# Side-chain edits to a nanobody modelled against Vibrio succinylglutamate desuccinylase

The target is succinylglutamate desuccinylase from Vibrio, possibly a single domain of it: MARLGENLLDRLLAFDLAMRDLISRHKPEHLPRKSVMYRVSRTIVRLHDDFDFRFSDDVENFTAFMHGEVFGHDGDKPLMAKNEGEAIVFPNRKVAIGQRAALMVCKVNTRYEDDQLVYD

The starting binder is a nanobody, numbered sequentially rather than by an antibody scheme: QVQLVESGGGLVQAGDSLTLSCAASGRTSGITWNGWFRQHPGKEREFVASIDLYRGGPYYADSVKGRFTISRDDVKNMVYLQMNSLKPEDTAVYYCAALYISPGSSGGGRKYYWGQGTQVTVSS

All structures and binding outcomes described here come from computational prediction, not from measurement.

## Round 1: L99A

The complex bearing L99A, in the binder's CDR3, is predicted to be looser than that of the starting design. Leucine rests against target E69, whereas the short alanine only grazes it. Binder R110 gains a hydrogen bond to the backbone of target A64, but this apparently does not make up for the lost surface. The starting sequence remains the working design.

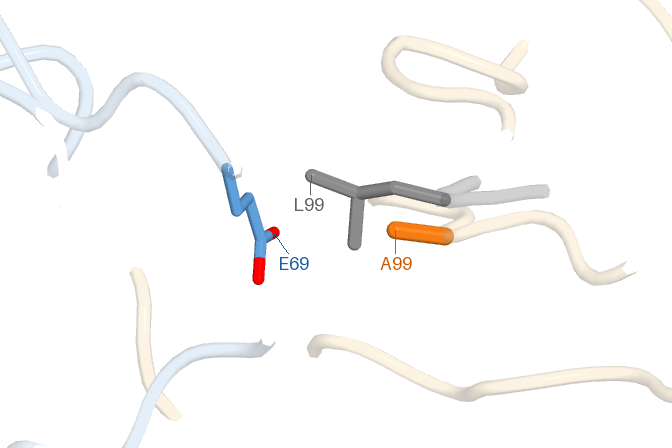
The L99A site beside target E69, with the old side chain in gray, the new one in orange and the target's residues in blue. Each close-up shows one of several predicted models, with close polar atoms joined by dashes; the text counts only contacts that most of the models share.

## Round 2: Y59N

In the computational screen, the CDR2 edit Y59N leaves binding about the same. Tyrosine lies across target strand residues P78 and M80, while the smaller asparagine reaches only M80. The P78 contact therefore seems to contribute little here, and the working design keeps its tyrosine.

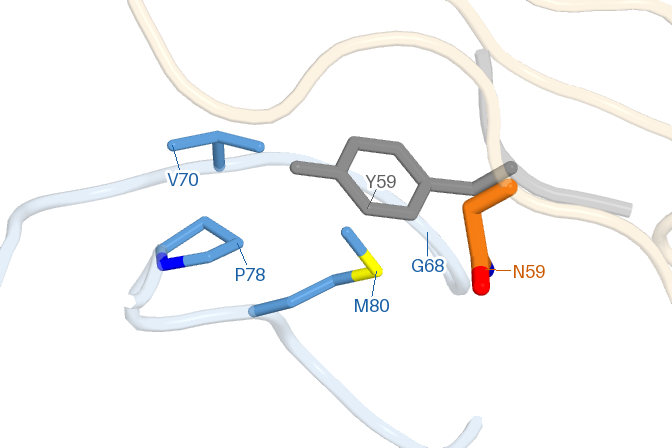
Y59N shown with target G68, V70, P78 and M80.

## Round 3: S50K

For S50K, also in CDR2, the prediction is a large drop in binding. Serine hydrogen-bonds to the backbone of G68 in a target loop. The lysine variant cannot be placed reliably on the target, so its contacts are unknown. A long side chain plausibly has no room so close to the target's main chain, and serine stays.

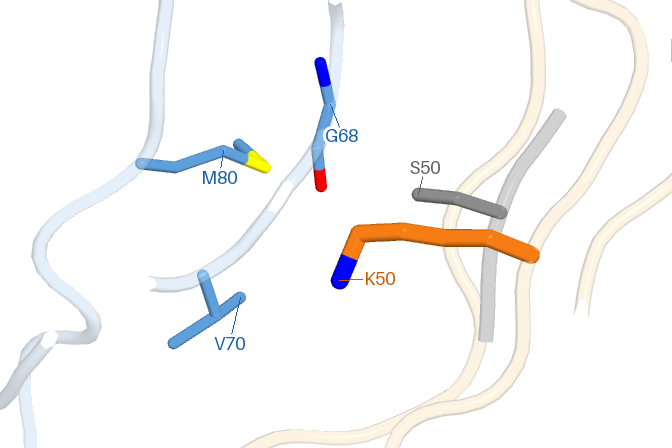
S50K shown with target G68, V70 and M80.

## Round 4: G108L

Under G108L, in CDR3, the interface is expected to become stronger. Glycine makes no lasting contact with the target, whereas leucine settles against target loop residues D58 and V59. Binder S106 also gains a main-chain hydrogen bond with target S56, although binder R55 loses its hydrogen bond to target H73. The likely benefit is that leucine covers the nonpolar valine and helps seat this stretch of CDR3. The variant becomes the working design.

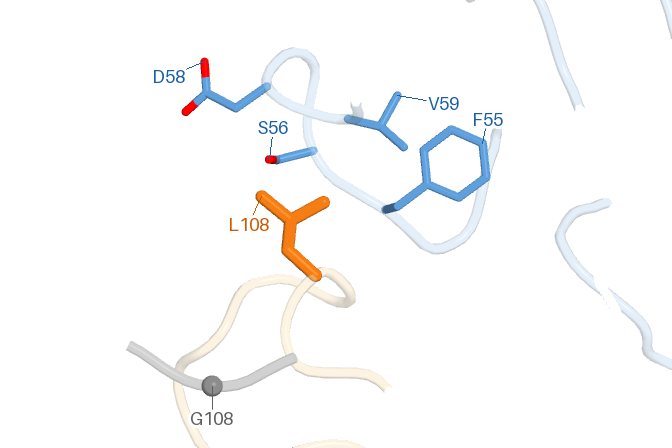
G108L shown with target F55, S56, D58 and V59, with the old binder laid onto the new pose.

## Round 5: W33K

With W33K in CDR1, the modelled binder falls far short of the working design. Tryptophan spreads over target M66, G68 and E69 and hydrogen-bonds to the G68 backbone. With lysine, no dependable binding geometry emerges. Although its charge might seem to suit E69, a thin, flexible chain probably cannot replace the broad indole ring, and the edit is dropped.

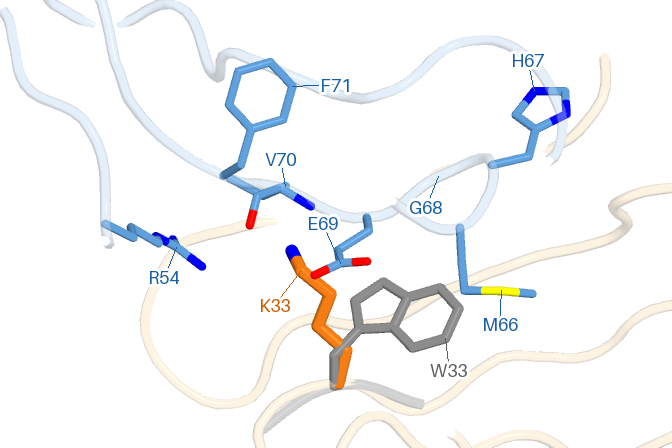
W33K shown with target residues including M66, G68 and E69, with the variant laid onto the earlier design's pose.

## Round 6: L99I

The complex carrying L99I in CDR3 is predicted to be far looser than that of the working design. Leucine leans on target E69, while the isoleucine variant has no trustworthy placement. The two residues are isomers, so shape is the probable issue: isoleucine branches next to the backbone, which may disturb the base of the loop. Leucine is retained.

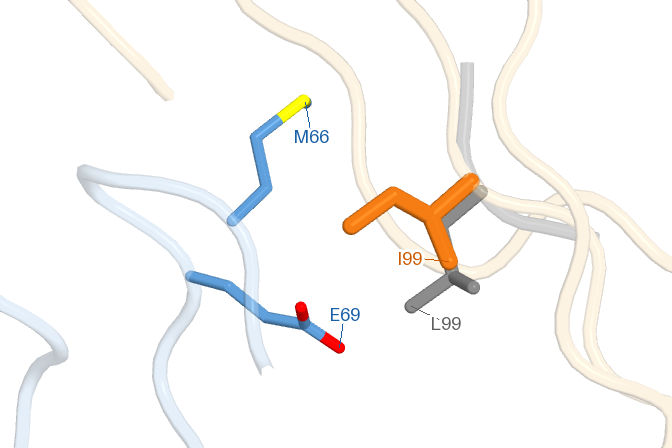
L99I shown with target M66 and E69.

## Round 7: L108T

The CDR3 edit L108T is predicted to weaken binding. Leucine's contacts with target D58 and V59 disappear, and threonine forms nothing persistent in their place. Being shorter and partly polar, it is probably ill suited to reach and cover the valine. The working design keeps L108.

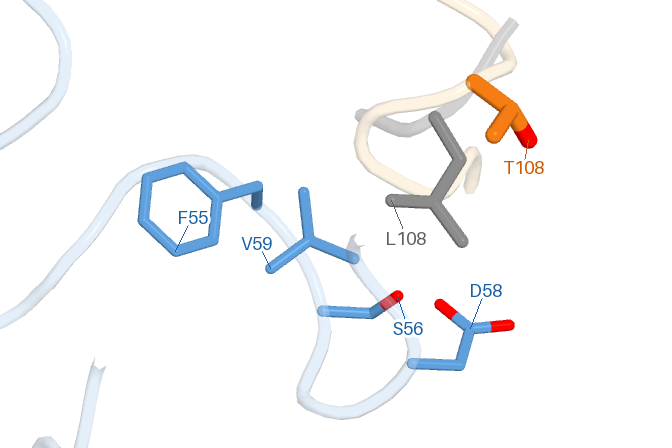
L108T shown with target F55, S56, D58 and V59.

## Round 8: L108F

For L108F, the computed result is a decline in binding. Phenylalanine lies against target E60 instead of D58 and V59, and binder Y54 loses contact with target R54. The ring appears to fit poorly where leucine sits, suggesting that added hydrophobic bulk is not enough. The edit is not carried forward.

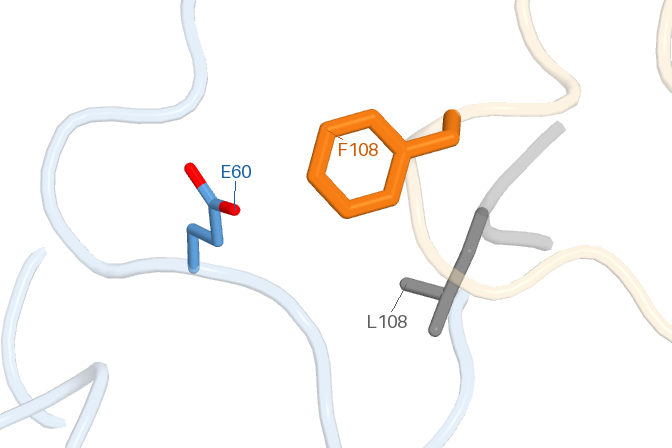
L108F shown with target E60, with the old binder laid onto the new pose.

## Round 9: S50Y

Under S50Y, in CDR2, the interface is expected to become much weaker. In the working design, serine sits snugly against target G68 and hydrogen-bonds to its backbone. The tyrosine variant yields no credible arrangement of the complex. Tyrosine keeps a hydroxyl but carries it at the far end of a large ring, so crowding is again the likely cause. Serine remains.

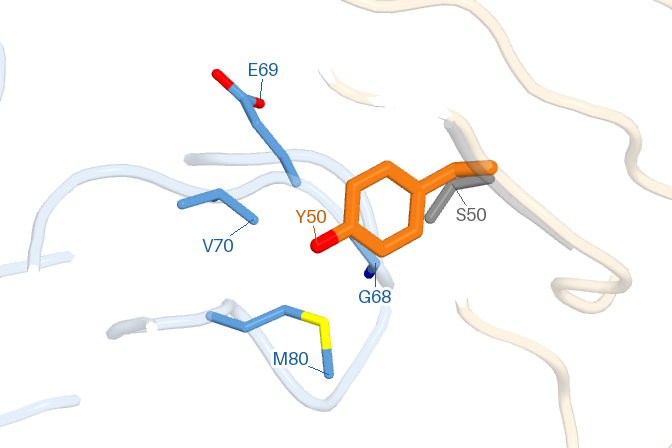
S50Y shown with target G68, E69, V70 and M80, with the variant laid onto the earlier design's pose.

## Round 10: L108S

With L108S in CDR3, the binder is predicted to underperform the working design. Where leucine covers target D58 and V59, serine merely brushes D58. As with threonine, a small hydroxyl side chain seems a poor substitute for nonpolar contact, even with an aspartate nearby. Leucine stays.

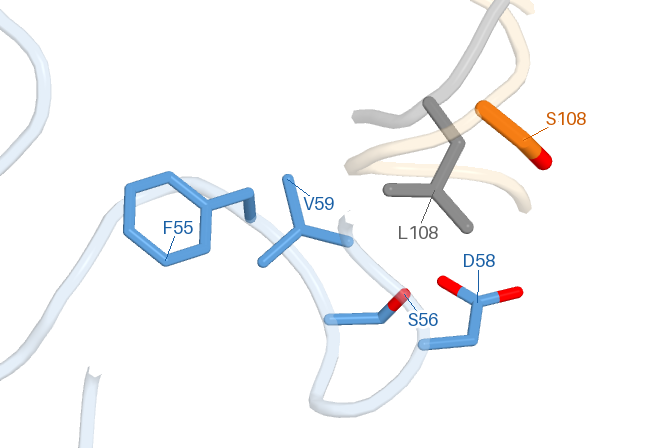
L108S shown with target F55, S56, D58 and V59.

## Round 11: L108M

The complex bearing L108M is modelled as looser than that of the working design. Methionine does not hold leucine's place against target D58 and V59, and the return of the hydrogen bond from binder R55 to target H73 does not compensate. Methionine is nonpolar and similar in size, so leucine's compact, branched shape is probably what suits the site. L108 is kept.

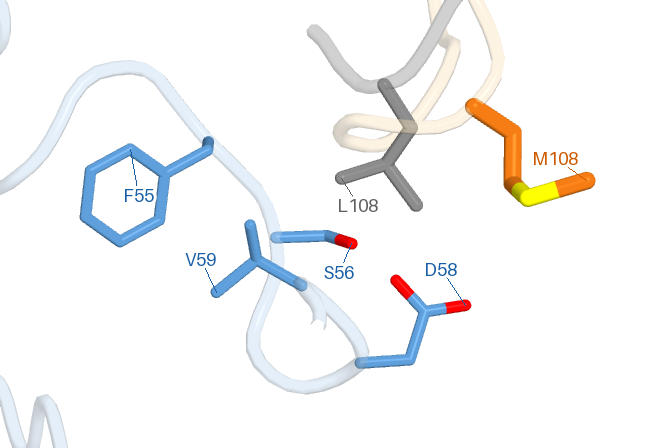
L108M shown with target F55, S56, D58 and V59.

## Round 12: S50R

In the screen, the CDR2 edit S50R is predicted to weaken binding severely. Serine fits closely against target G68 and bonds to its backbone, whereas the arginine variant cannot be positioned with any certainty. Lysine, tyrosine and arginine differ in chemistry but are all much larger than serine, which points to a limit on space. The working design is unchanged.

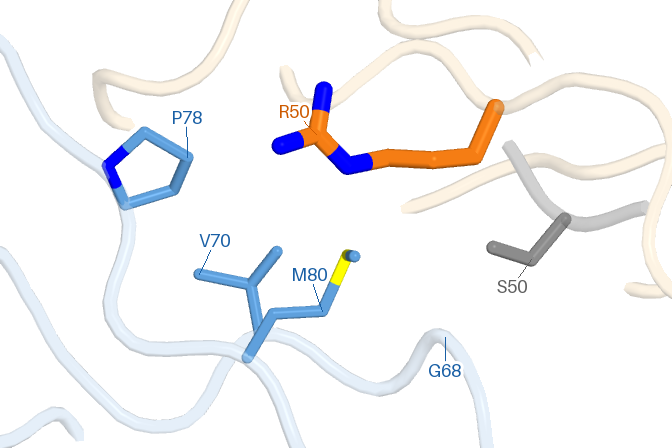
S50R shown with target G68, V70, P78 and M80.

## Round 13: Y112H

For Y112H, in CDR3, predicted binding is sharply down. Tyrosine rests against target M66 and E69 and hydrogen-bonds to the glutamate. The histidine variant leaves the geometry of the complex unresolved. Its smaller, more polar ring presumably cannot both cover the methionine and reach E69, and tyrosine is retained.

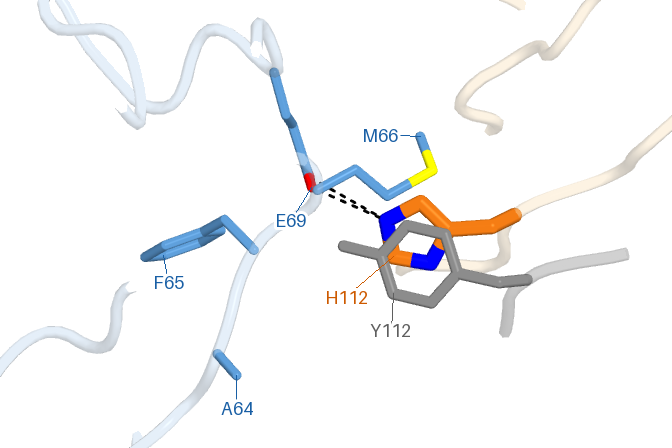
Y112H shown with target A64, F65, M66 and E69.

## Round 14: Y54I

Under Y54I, in CDR2, the interface is expected to become stronger. Both the old tyrosine and the new isoleucine lie against target loop residue R54, so the contacts do not explain the gain. A compact aliphatic group may simply fit better along the arginine's hydrocarbon stem. The working design now carries Y54I together with G108L.

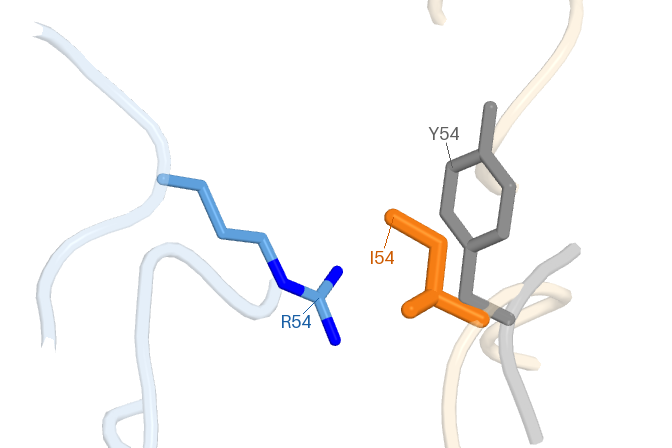
Binder edit Y54I shown with target R54.

## Round 15: L99I with I54 present

With L99I introduced into the updated working design, the binder is predicted to perform far worse. This time the complex can be modelled: isoleucine keeps leucine's contact with target E69 and adds M66, while binder R110 gains a hydrogen bond to the backbone of target A64. These additions do not explain the loss, and they show that extra contacts need not mean a better fit. Leucine stays.

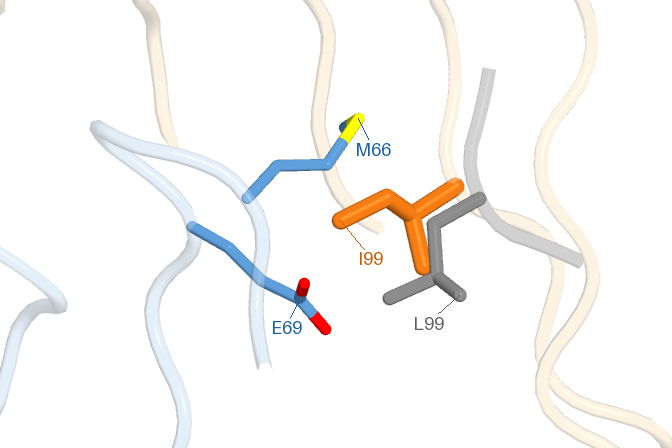
L99I shown with target M66 and E69.

## Round 16: I54K

The complex carrying I54K in CDR2 is predicted to be far looser than that of the working design. Isoleucine sits against target R54, but lysine hardly meets it. The neighbouring binder R55 also loses its salt bridge with target D50 and its hydrogen bond to the backbone of target G75. Repulsion between the lysine and the target arginine plausibly unsettles this part of the loop. I54 is kept.

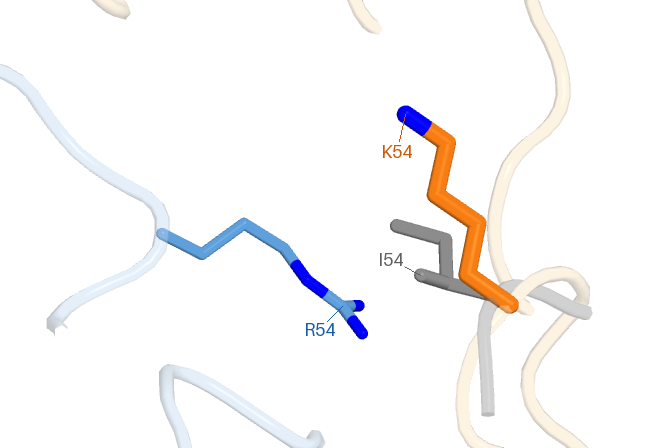
Binder edit I54K shown with target R54.

## Round 17: Y112V

The CDR3 edit Y112V is computed to weaken binding greatly. Valine still touches target M66 but gives up both tyrosine's contact with E69 and its hydrogen bond. Together with the histidine result, this suggests that the position needs the reach of a full phenol ring and its hydroxyl. The working design retains Y112.

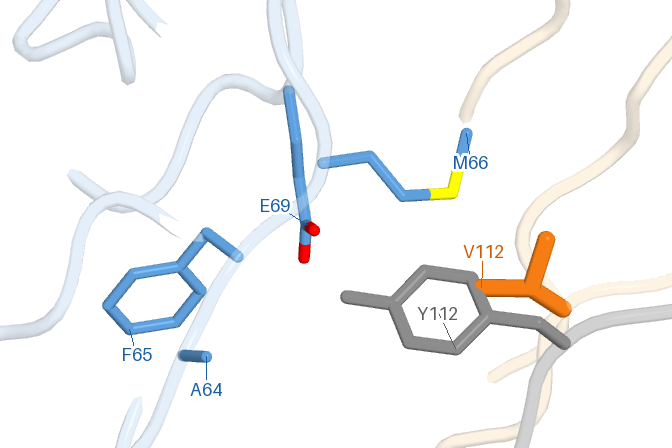
Y112V shown with target A64, F65, M66 and E69.

## Round 18: R55L

For R55L, in CDR2, the prediction is a steep fall in binding. Arginine forms a salt bridge with target D50, lies against H73 and hydrogen-bonds to the G75 backbone. Leucine touches target H73 and P78 but can make neither polar interaction, and binder I54 loses contact with target R54. The charged group thus appears to anchor CDR2, and the edit is discarded.

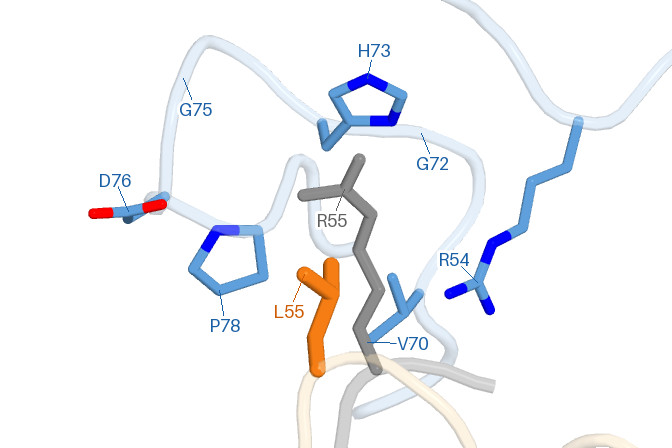
Binder edit R55L shown with target residues including R54, H73, G75 and P78.

## The final design and the target's preferences

The best design overall carries G108L and Y54I. It is predicted to bind far better than the starting nanobody, although its modelled interface is only moderately confident.

Its sequence is: QVQLVESGGGLVQAGDSLTLSCAASGRTSGITWNGWFRQHPGKEREFVASIDLIRGGPYYADSVKGRFTISRDDVKNMVYLQMNSLKPEDTAVYYCAALYISPGSSGLGRKYYWGQGTQVTVSS

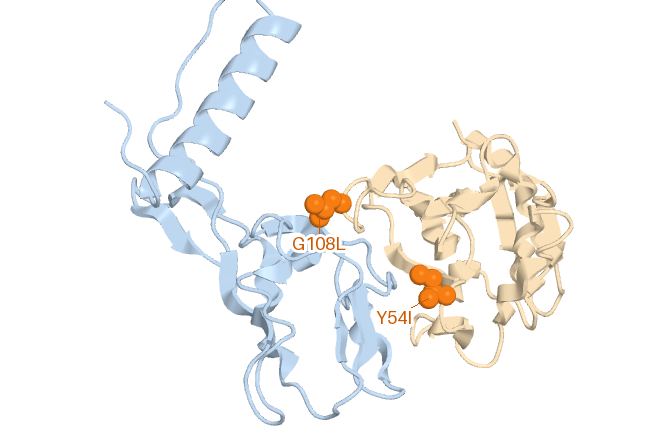
The whole final complex, with the target in pale blue, the binder in pale orange and the side chains that differ from the start as orange spheres.

The modelled interface centres on the target loop from M66 to V70. Here the predictions favor binder W33 and Y112, large aromatics that combine broad contact with hydrogen bonding, and a small serine at binder position 50 against the G68 backbone. Binder position 99 prefers leucine to either alanine or isoleucine beside target E69. Framework residues F37, F47 and W114 also meet this loop, and binder R110 pairs with E69, but their contributions are untested.

Around this centre, the predictions favor leucine at binder position 108 against target D58 and V59, isoleucine at binder position 54 against target R54, and arginine at binder position 55 to pair with target D50. Binder position 59 is more tolerant, accepting asparagine about as well as tyrosine.

On the binder, the predictions argue against bulk at position 50, lysine at 33 or 54, smaller residues at 112 and loss of the arginine at 55. They also discourage treating nonpolar residues as interchangeable, since at positions 99 and 108 even close relatives of leucine are expected to weaken binding.